The target is a ribosomal protein of the uL30 family from Candidatus Parvarchaeota, or possibly one domain of that protein.

Target sequence: MEKICAVRIRSIIRANASVRRAVVALNLKKQNNCVILDKNPAIIGLLRQSEGVVTYGELNKETAAKLIGRALKQRGKKVEDLNAFIDSFFEGNAKLQDIGLKNLFRMHPPRGGFGRKGKSVPFKAGGSIGYRKEKINELLNRMM

The binder is a nanobody, numbered sequentially along its chain rather than by an antibody convention.

Starting sequence: EVQLVESGGGLVQAGGSLRLSCVASGITIENVLMAWYRQPPGNERDWVATIFEDYIRYADSVKGRFTVSRDNAKNTLYLQMNSLEPEDTATYYCWDRYEQIWGQGTLVTVSS

Modelled complex:
Amino acid sequence: MEKICAVRIRSIIRANASVRRAVVALNLKKQNNCVILDKNPAIIGLLRQSEGVVTYGELNKETAAKLIGRALKQRGKKVEDLNAFIDSFFEGNAKLQDIGLKNLFRMHPPRGGFGRKGKSVPFKAGGSIGYRKEKINELLNRMM
Amino acid sequence: EVQLVESGGGLVQAGGSLRLSCVASGITIENVLMAWYRQPPGNERDWVATIFEDYIRYADSVKGRFTVSRDNAKNTLYLQMNSLEPEDTATYYCWDRYEQIWGQGTLVTVSS
């Protein structure tokens, strides 16, 4: 099962109602928060509605392990076999609740920033917002 | 903690109807994006429908036949399934986006 990670990287103060609803639906009310989502048309629709303030892409298992491992350590939790959990999680057979986690990851601002063109330009145009495919994994690693 | 309990599955003949229910606890479904998924025998889990406020979306394979809805007073999510086909045979799961949890599932079998 494909997983997407989404991060809100811009303010929503001036956002219209459609953008605000999408951000709330995705649970991205705080800047630099990250969520893990299933890739389906409804989720993609919400991400497109919020692409002016959110960046997202396909999450790989290596980055997921780092993200979840970091969250476990921060909460003083342990799991017997993190790699086995990650495999089951990607299959849809395990849930974050089973290991005491919520699907909300508070991130630091990225080391090296978001890009030379800043946060108001789409990633595909050399900026930061919107869809970035597997490059979301590089960004997430710089935000840990 | 969040729990989701699906019910309403069963055996039905092609062309028939069923309504599935998902009772939630530990979250207020009015405030959370909720979804239905299904897992056909021997296959991966497929997305079926999503609801958040007035944002409602369906997979192409069920559009026009299935309707997702909710009763906020009962904290319950519904899936009305009409014009059922054998290809709709699956275990149906409700899902909350906030905690990314699944219920235990309810089996729907559609016979020809």

The site on the target includes a helical surface bearing Arg21, Val24, Ala25, Ala42, Ile43 and Leu46, a strand running from Ile36 to Asp38, and loop residues such as Asn27, Lys95 and Asn103. At the start, the nanobody's CDR2 lies against the helices, while CDR3 meets the strand and loops. All structures and binding effects described here are inferred by computation, not observed. Each design is made from the best design so far and compared with it.

Y55W, in CDR2, is predicted to be unfavorable for binding. The binder's Tyr55 packs against target Ala42 and Leu46 and hydrogen-bonds to the Ala42 backbone. Tryptophan keeps that packing and reaches target Arg21, but loses the hydrogen bond, suggesting that a larger ring cannot make up for the missing hydroxyl. Tyr55 stays.

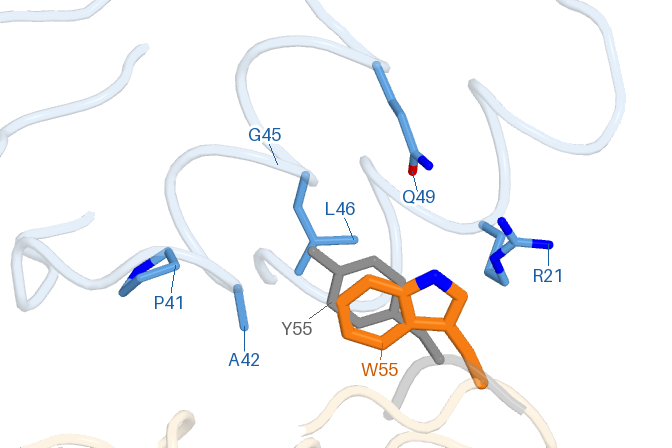
Y55W near target Arg21, Ala42 and Leu46, with the old side chain in gray, the new one in orange and target residues in blue. Here and below, any dashes link polar atoms that lie close in one sampled model; the discussion ignores those that don't recur across predictions.

Binding is next evaluated for Y98G, in CDR3, which hurts it badly in the prediction. The binder's Tyr98 rests against target Asn27, whereas the glycine variant has no reliable bound arrangement. Glycine removes the side chain and frees the backbone, and either effect could unsettle the loop. The mutation is dropped.

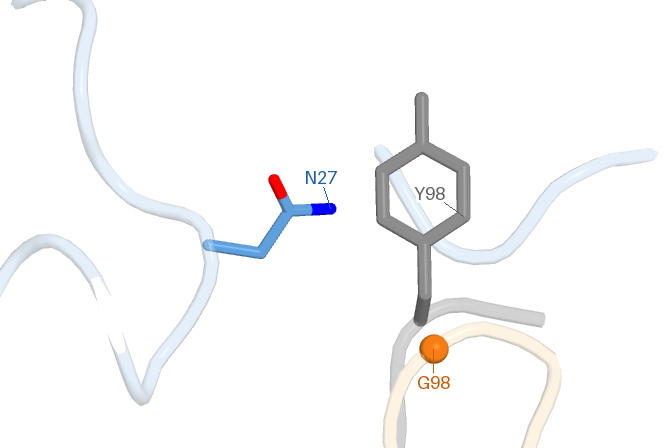
Y98G beside target Asn27.

In the R97Q + Q100N variant, predicted recognition of the target is better. Within CDR3, Arg97 lay against target Leu37, and its replacement glutamine meets target Ile43. The binder's Gln100 hydrogen-bonded to the backbone of target Ile36 and touched Asn103, while the shorter asparagine only grazes Lys3, Asp38, Phe89 and Lys95. These contacts do not readily explain the gain, and neither mutation can be credited alone. Both are carried forward.

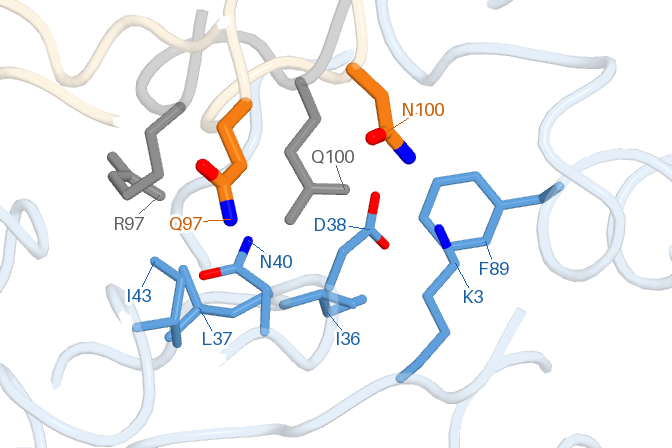
R97Q + Q100N among target Ile36, Leu37, Asp38, Ile43 and Phe89.

Following F52M + I101L, the nanobody is expected to bind much less tightly. In CDR2, Phe52 spans target Arg21, Val24 and Ala25, but methionine reaches only Ala25. In CDR3, Ile101 packs against the target's Lys95 and Gln97, while leucine just brushes the latter. The whole binder shifts, bringing its Arg45 near the like charge of target Lys95. Packing thins at both positions, so the blame cannot be divided, and neither mutation is kept.

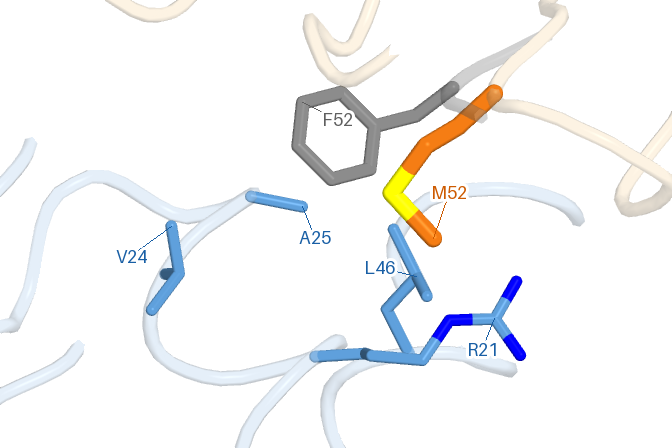
F52M facing target Arg21, Val24 and Ala25.

The prediction for L33I, in CDR1, is a large loss. The binder's Leu33 touches target Ile43, and isoleucine adds Ala25 and Leu46. However, binder Phe52 loses target Arg21 and Val24, and binder Tyr55 also loses Arg21. Isoleucine branches closer to the backbone and may disturb these aromatic residues, so a local gain in contact can carry a cost elsewhere. Leu33 stays.

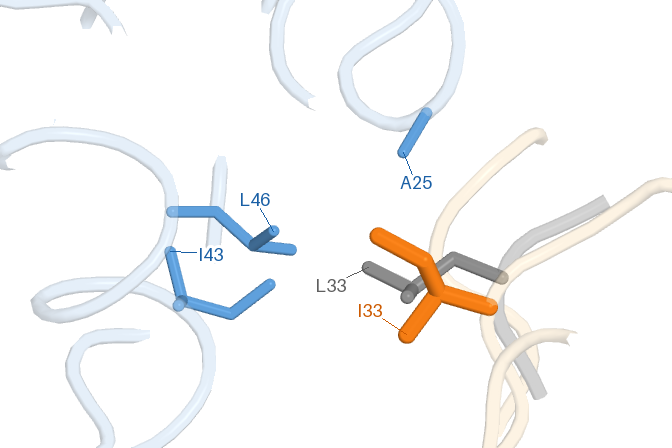
L33I near target Ala25, Ile43 and Leu46.

Y55L is computed to be strongly unfavorable. In the best design so far, Tyr55 lies against target Arg21, Ala42 and Leu46 and retains its hydrogen bond to the Ala42 backbone. With leucine, no dependable placement on the target emerges. Hydrophobicity alone seems insufficient here, and the mutation is discarded.

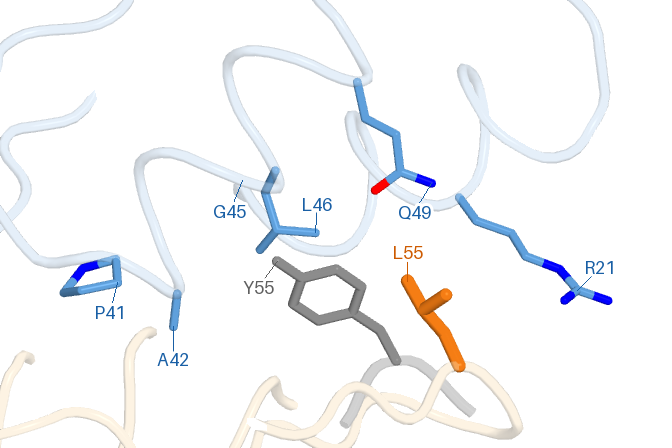
Y55L near target Arg21, Ala42 and Leu46.

Evaluation of L33W + Y55V shows that the pair greatly hurts predicted binding. The variant has no well-defined bound position, so its contacts cannot be read. Tryptophan may be too bulky where binder Leu33 meets target Ile43, and valine lacks both the ring and the hydroxyl of binder Tyr55. Either could be responsible, and both are set aside.

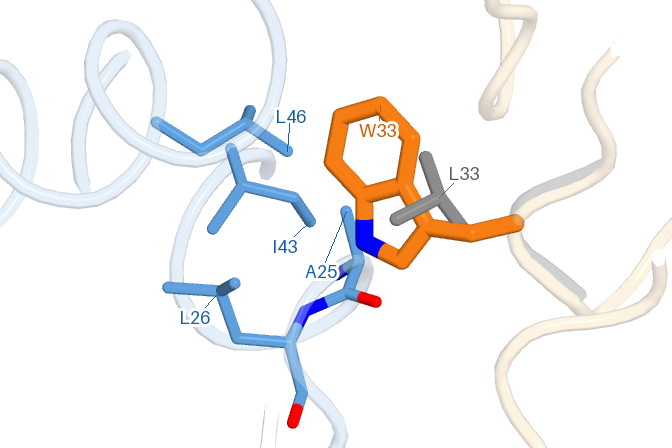
L33W, laid onto the earlier design's pose, near target Ala25, Ile43 and Leu46.

In the Y55R variant, modelled recognition is poorer. The new arginine touches target Arg21, placing two positive charges together, and gives up tyrosine's contacts with target Ala42 and Leu46. Repulsion probably adds to the cost of the lost packing and hydrogen bond. Tyr55 is retained.

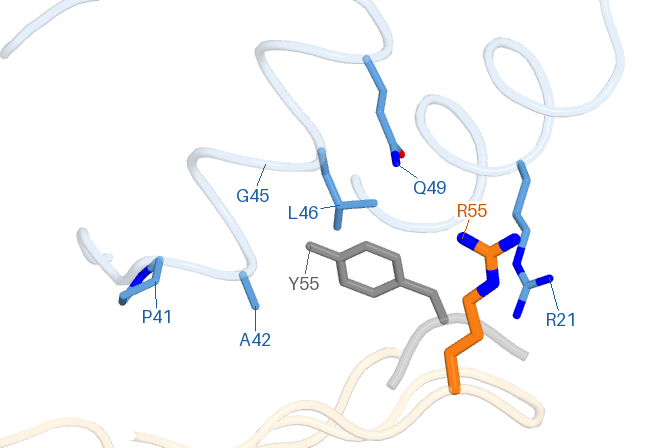
Y55R beside target Arg21, Ala42 and Leu46.

Following Y98R, the nanobody is predicted to bind more tightly. Like the tyrosine it replaces, Arg98 packs against target Asn27 and uses its own backbone to hydrogen-bond to target Asn103. The unchanged contacts leave the gain unexplained, although they show that a long, nonaromatic side chain can fill this role. This becomes the best design so far.

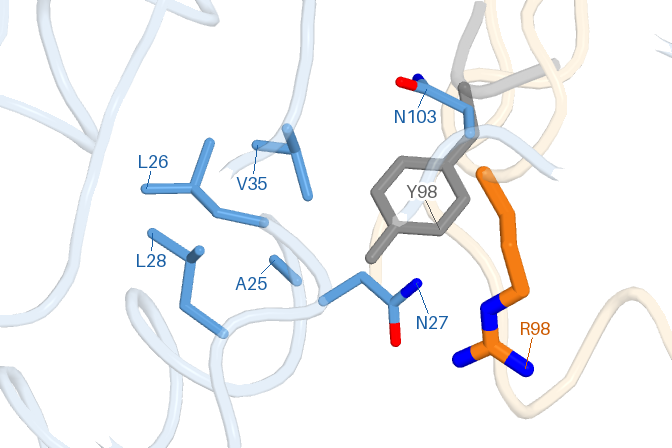
Y98R near target Asn27 and Asn103.

The computed verdict on N100L is a large gain. The binder's Asn100 makes only glancing contact with target Lys3, Asp38, Phe89 and Asn103, whereas leucine settles against Ile36 and Phe89. A similarly sized but nonpolar side chain plausibly suits these two hydrophobic residues, since burying it leaves no amide in need of hydrogen bonds. Elsewhere, binder Leu33 trades target Ile43 for Ala25 and Leu46. Leu100 is carried forward.

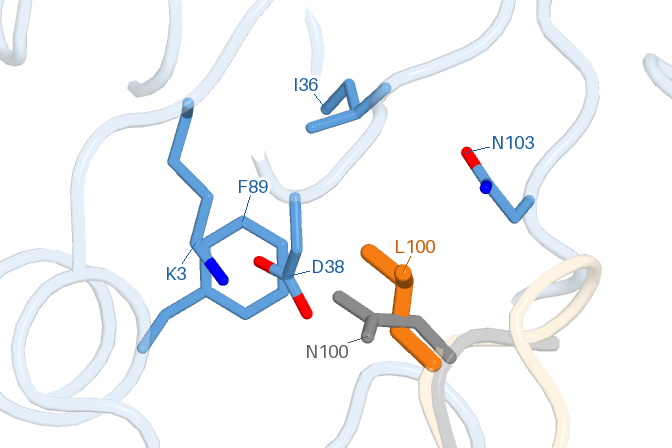
N100L near target Ile36, Asp38 and Phe89.

F52I is unfavorable in the prediction. Of the three target residues covered by the binder's Phe52, isoleucine keeps Ala25 and loses Arg21 and Val24, just as methionine did. With no second mutation to confuse the result, the likely lesson is that this stretch of helix needs the broad face of a ring. Phe52 stays.

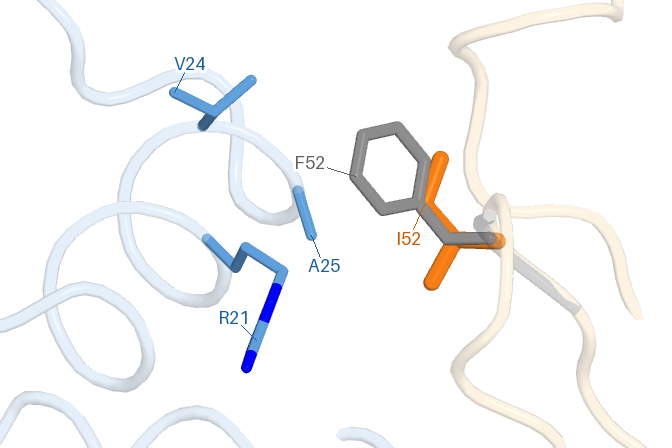
F52I facing target Arg21, Val24 and Ala25.

Binding is evaluated for E99N, in CDR3, which neither clearly helps nor hurts in the model. The binder's Glu99 lies against target Lys102 and hydrogen-bonds to the Asn103 backbone, while asparagine makes no lasting contact. Those interactions may contribute little, or changes elsewhere may offset them, such as a new hydrogen bond from binder Gln97 to the backbone of target Ile36. Glu99 is kept.

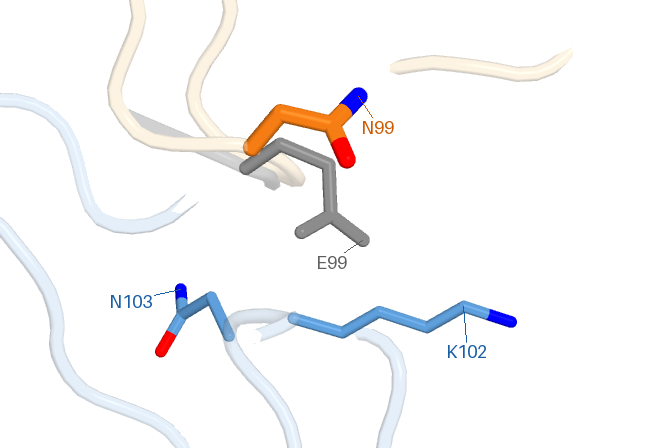
E99N beside target Lys102 and Asn103.

In the R98W variant, predicted recognition is intact, at about the same level. Tryptophan preserves arginine's contacts with target Asn27 and Asn103, and adds packing and a hydrogen bond at target Ala25, the latter to its backbone. Meanwhile, binder Leu33 loses Ala25 and binder Phe52 loses target Arg21, so the changes may cancel. A positive charge does not appear essential at this position, but Arg98 remains.

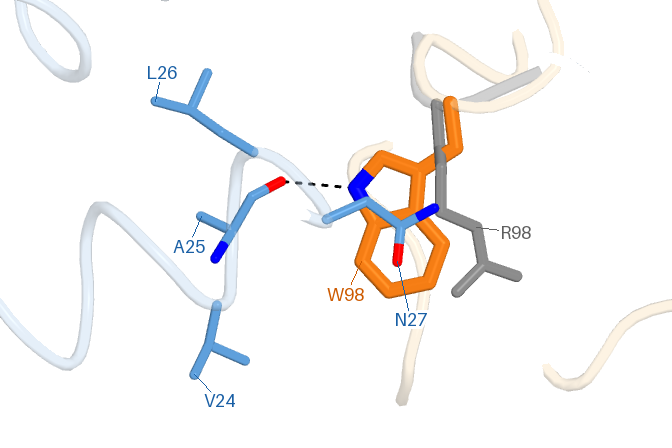
R98W near target Ala25 and Asn27.

Following T50Q + Y55S, both in CDR2, the nanobody is expected to bind far less tightly. Glutamine touches target Ala42 as Thr50 did, but serine sustains none of Tyr55's interactions. The lost tyrosine contacts are the most visible damage, although this pair alone cannot show what each mutation costs. Neither is adopted.

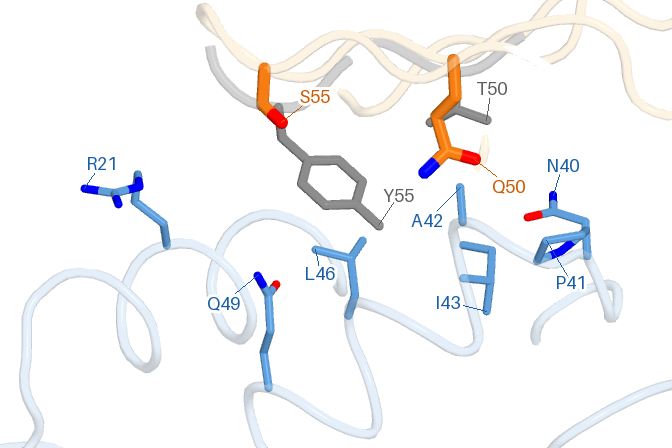
T50Q + Y55S around target Arg21, Ala42 and Leu46.

The prediction for L100A is a loss. Alanine no longer packs against target Ile36 and Phe89, and only skims Lys95 and Asn103. The binder's Tyr37 and Trp95 also lose contact with target Met1. Being nonpolar is apparently not enough, because the side chain must also reach the hydrophobic patch. Leu100 stays.

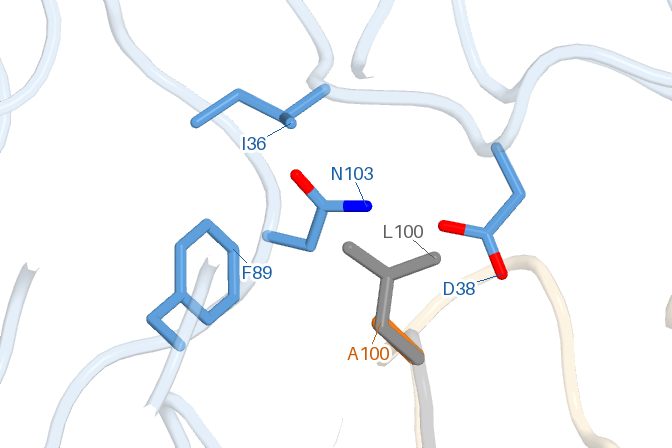
L100A near target Ile36, Phe89 and Asn103.

T50I + L100Y is modelled as unfavorable. Isoleucine keeps threonine's contact with target Ala42 and adds Ile43. Tyrosine retains target Phe89, touches Leu37 and hydrogen-bonds to Lys3 and Asp38, but gives up Ile36. The binder's Gln97 also loses its contacts with target Asn40 and Ile43. The new polar bonds may not repay these losses, though the two mutations cannot be judged separately. Both are dropped.

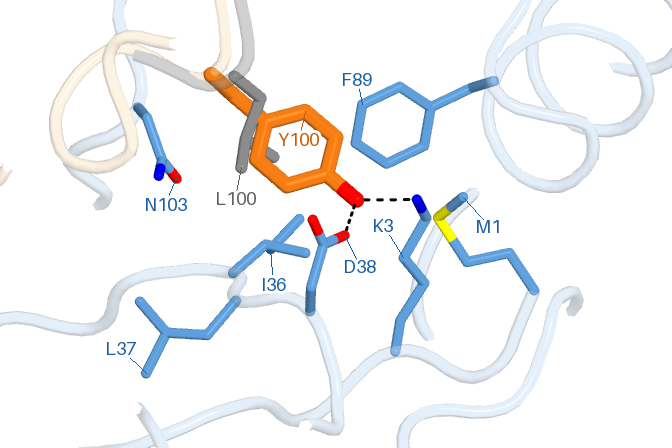
L100Y among target Lys3, Ile36, Asp38 and Phe89.

Evaluated on its own, Y55S hurts predicted binding. Serine has a hydroxyl, but seems too short to deliver it to the backbone of target Ala42 or to cover Arg21 and Leu46. The decline is smaller than for T50Q + Y55S, suggesting that glutamine at binder position 50 adds a cost in that pair. Tyr55 stays.

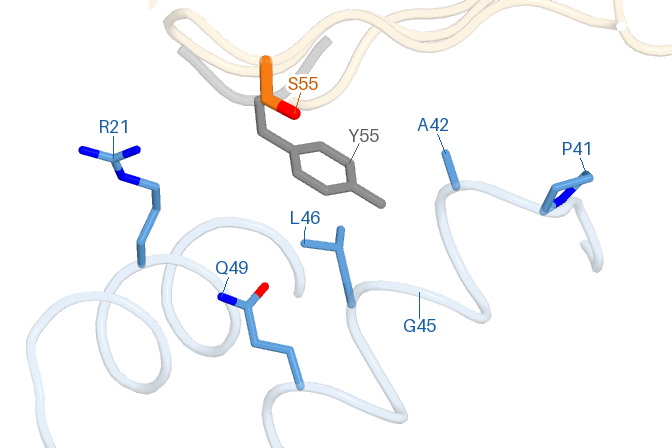
Y55S near target Arg21, Ala42 and Leu46.

The best design overall carries R97Q + Y98R + Q100L, all in CDR3. Its predicted binding is far better than that of the starting nanobody, and its interface is modelled with confidence.

Final sequence: EVQLVESGGGLVQAGGSLRLSCVASGITIENVLMAWYRQPPGNERDWVATIFEDYIRYADSVKGRFTVSRDNAKNTLYLQMNSLEPEDTATYYCWDQRELIWGQGTLVTVSS

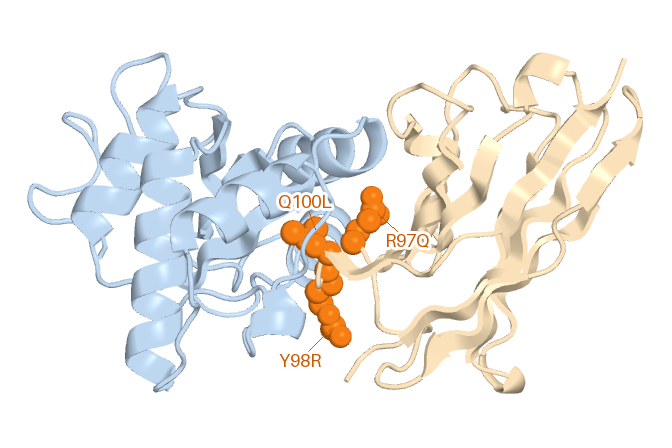
The whole final complex, with the target in pale blue, the binder in pale orange and the side chains that differ from the start as orange spheres.

On the target's helices, the predictions favor two aromatic binder residues: Phe52 across Arg21, Val24 and Ala25, and Tyr55 against Arg21, Ala42 and Leu46. Tyrosine's combination of a ring and a hydrogen bond to the Ala42 backbone is unmatched by any replacement tried. Leucine is preferred at binder position 33, and threonine is the safest choice at 50. Binder Asp54, which forms a salt bridge with target Arg21, and the framework residues Tyr37, Arg45, Trp47 and Trp102 also make contacts, but their importance is untested.

In CDR3, the predictions favor a medium-sized hydrophobic side chain at position 100, with leucine packing against target Ile36 and Phe89. Position 98 suits a large side chain beside target Asn27, with arginine and tryptophan about equal. Binder Gln97 meets target Asn40 and Ile43, although its benefit is never isolated, and position 99 tolerates asparagine in place of glutamate. The predictions argue against glycine at 98, alanine or asparagine at 100, isoleucine at 33, aliphatic replacements for the CDR2 rings at 52 and 55, and a positive charge at 55 beside the target's Arg21.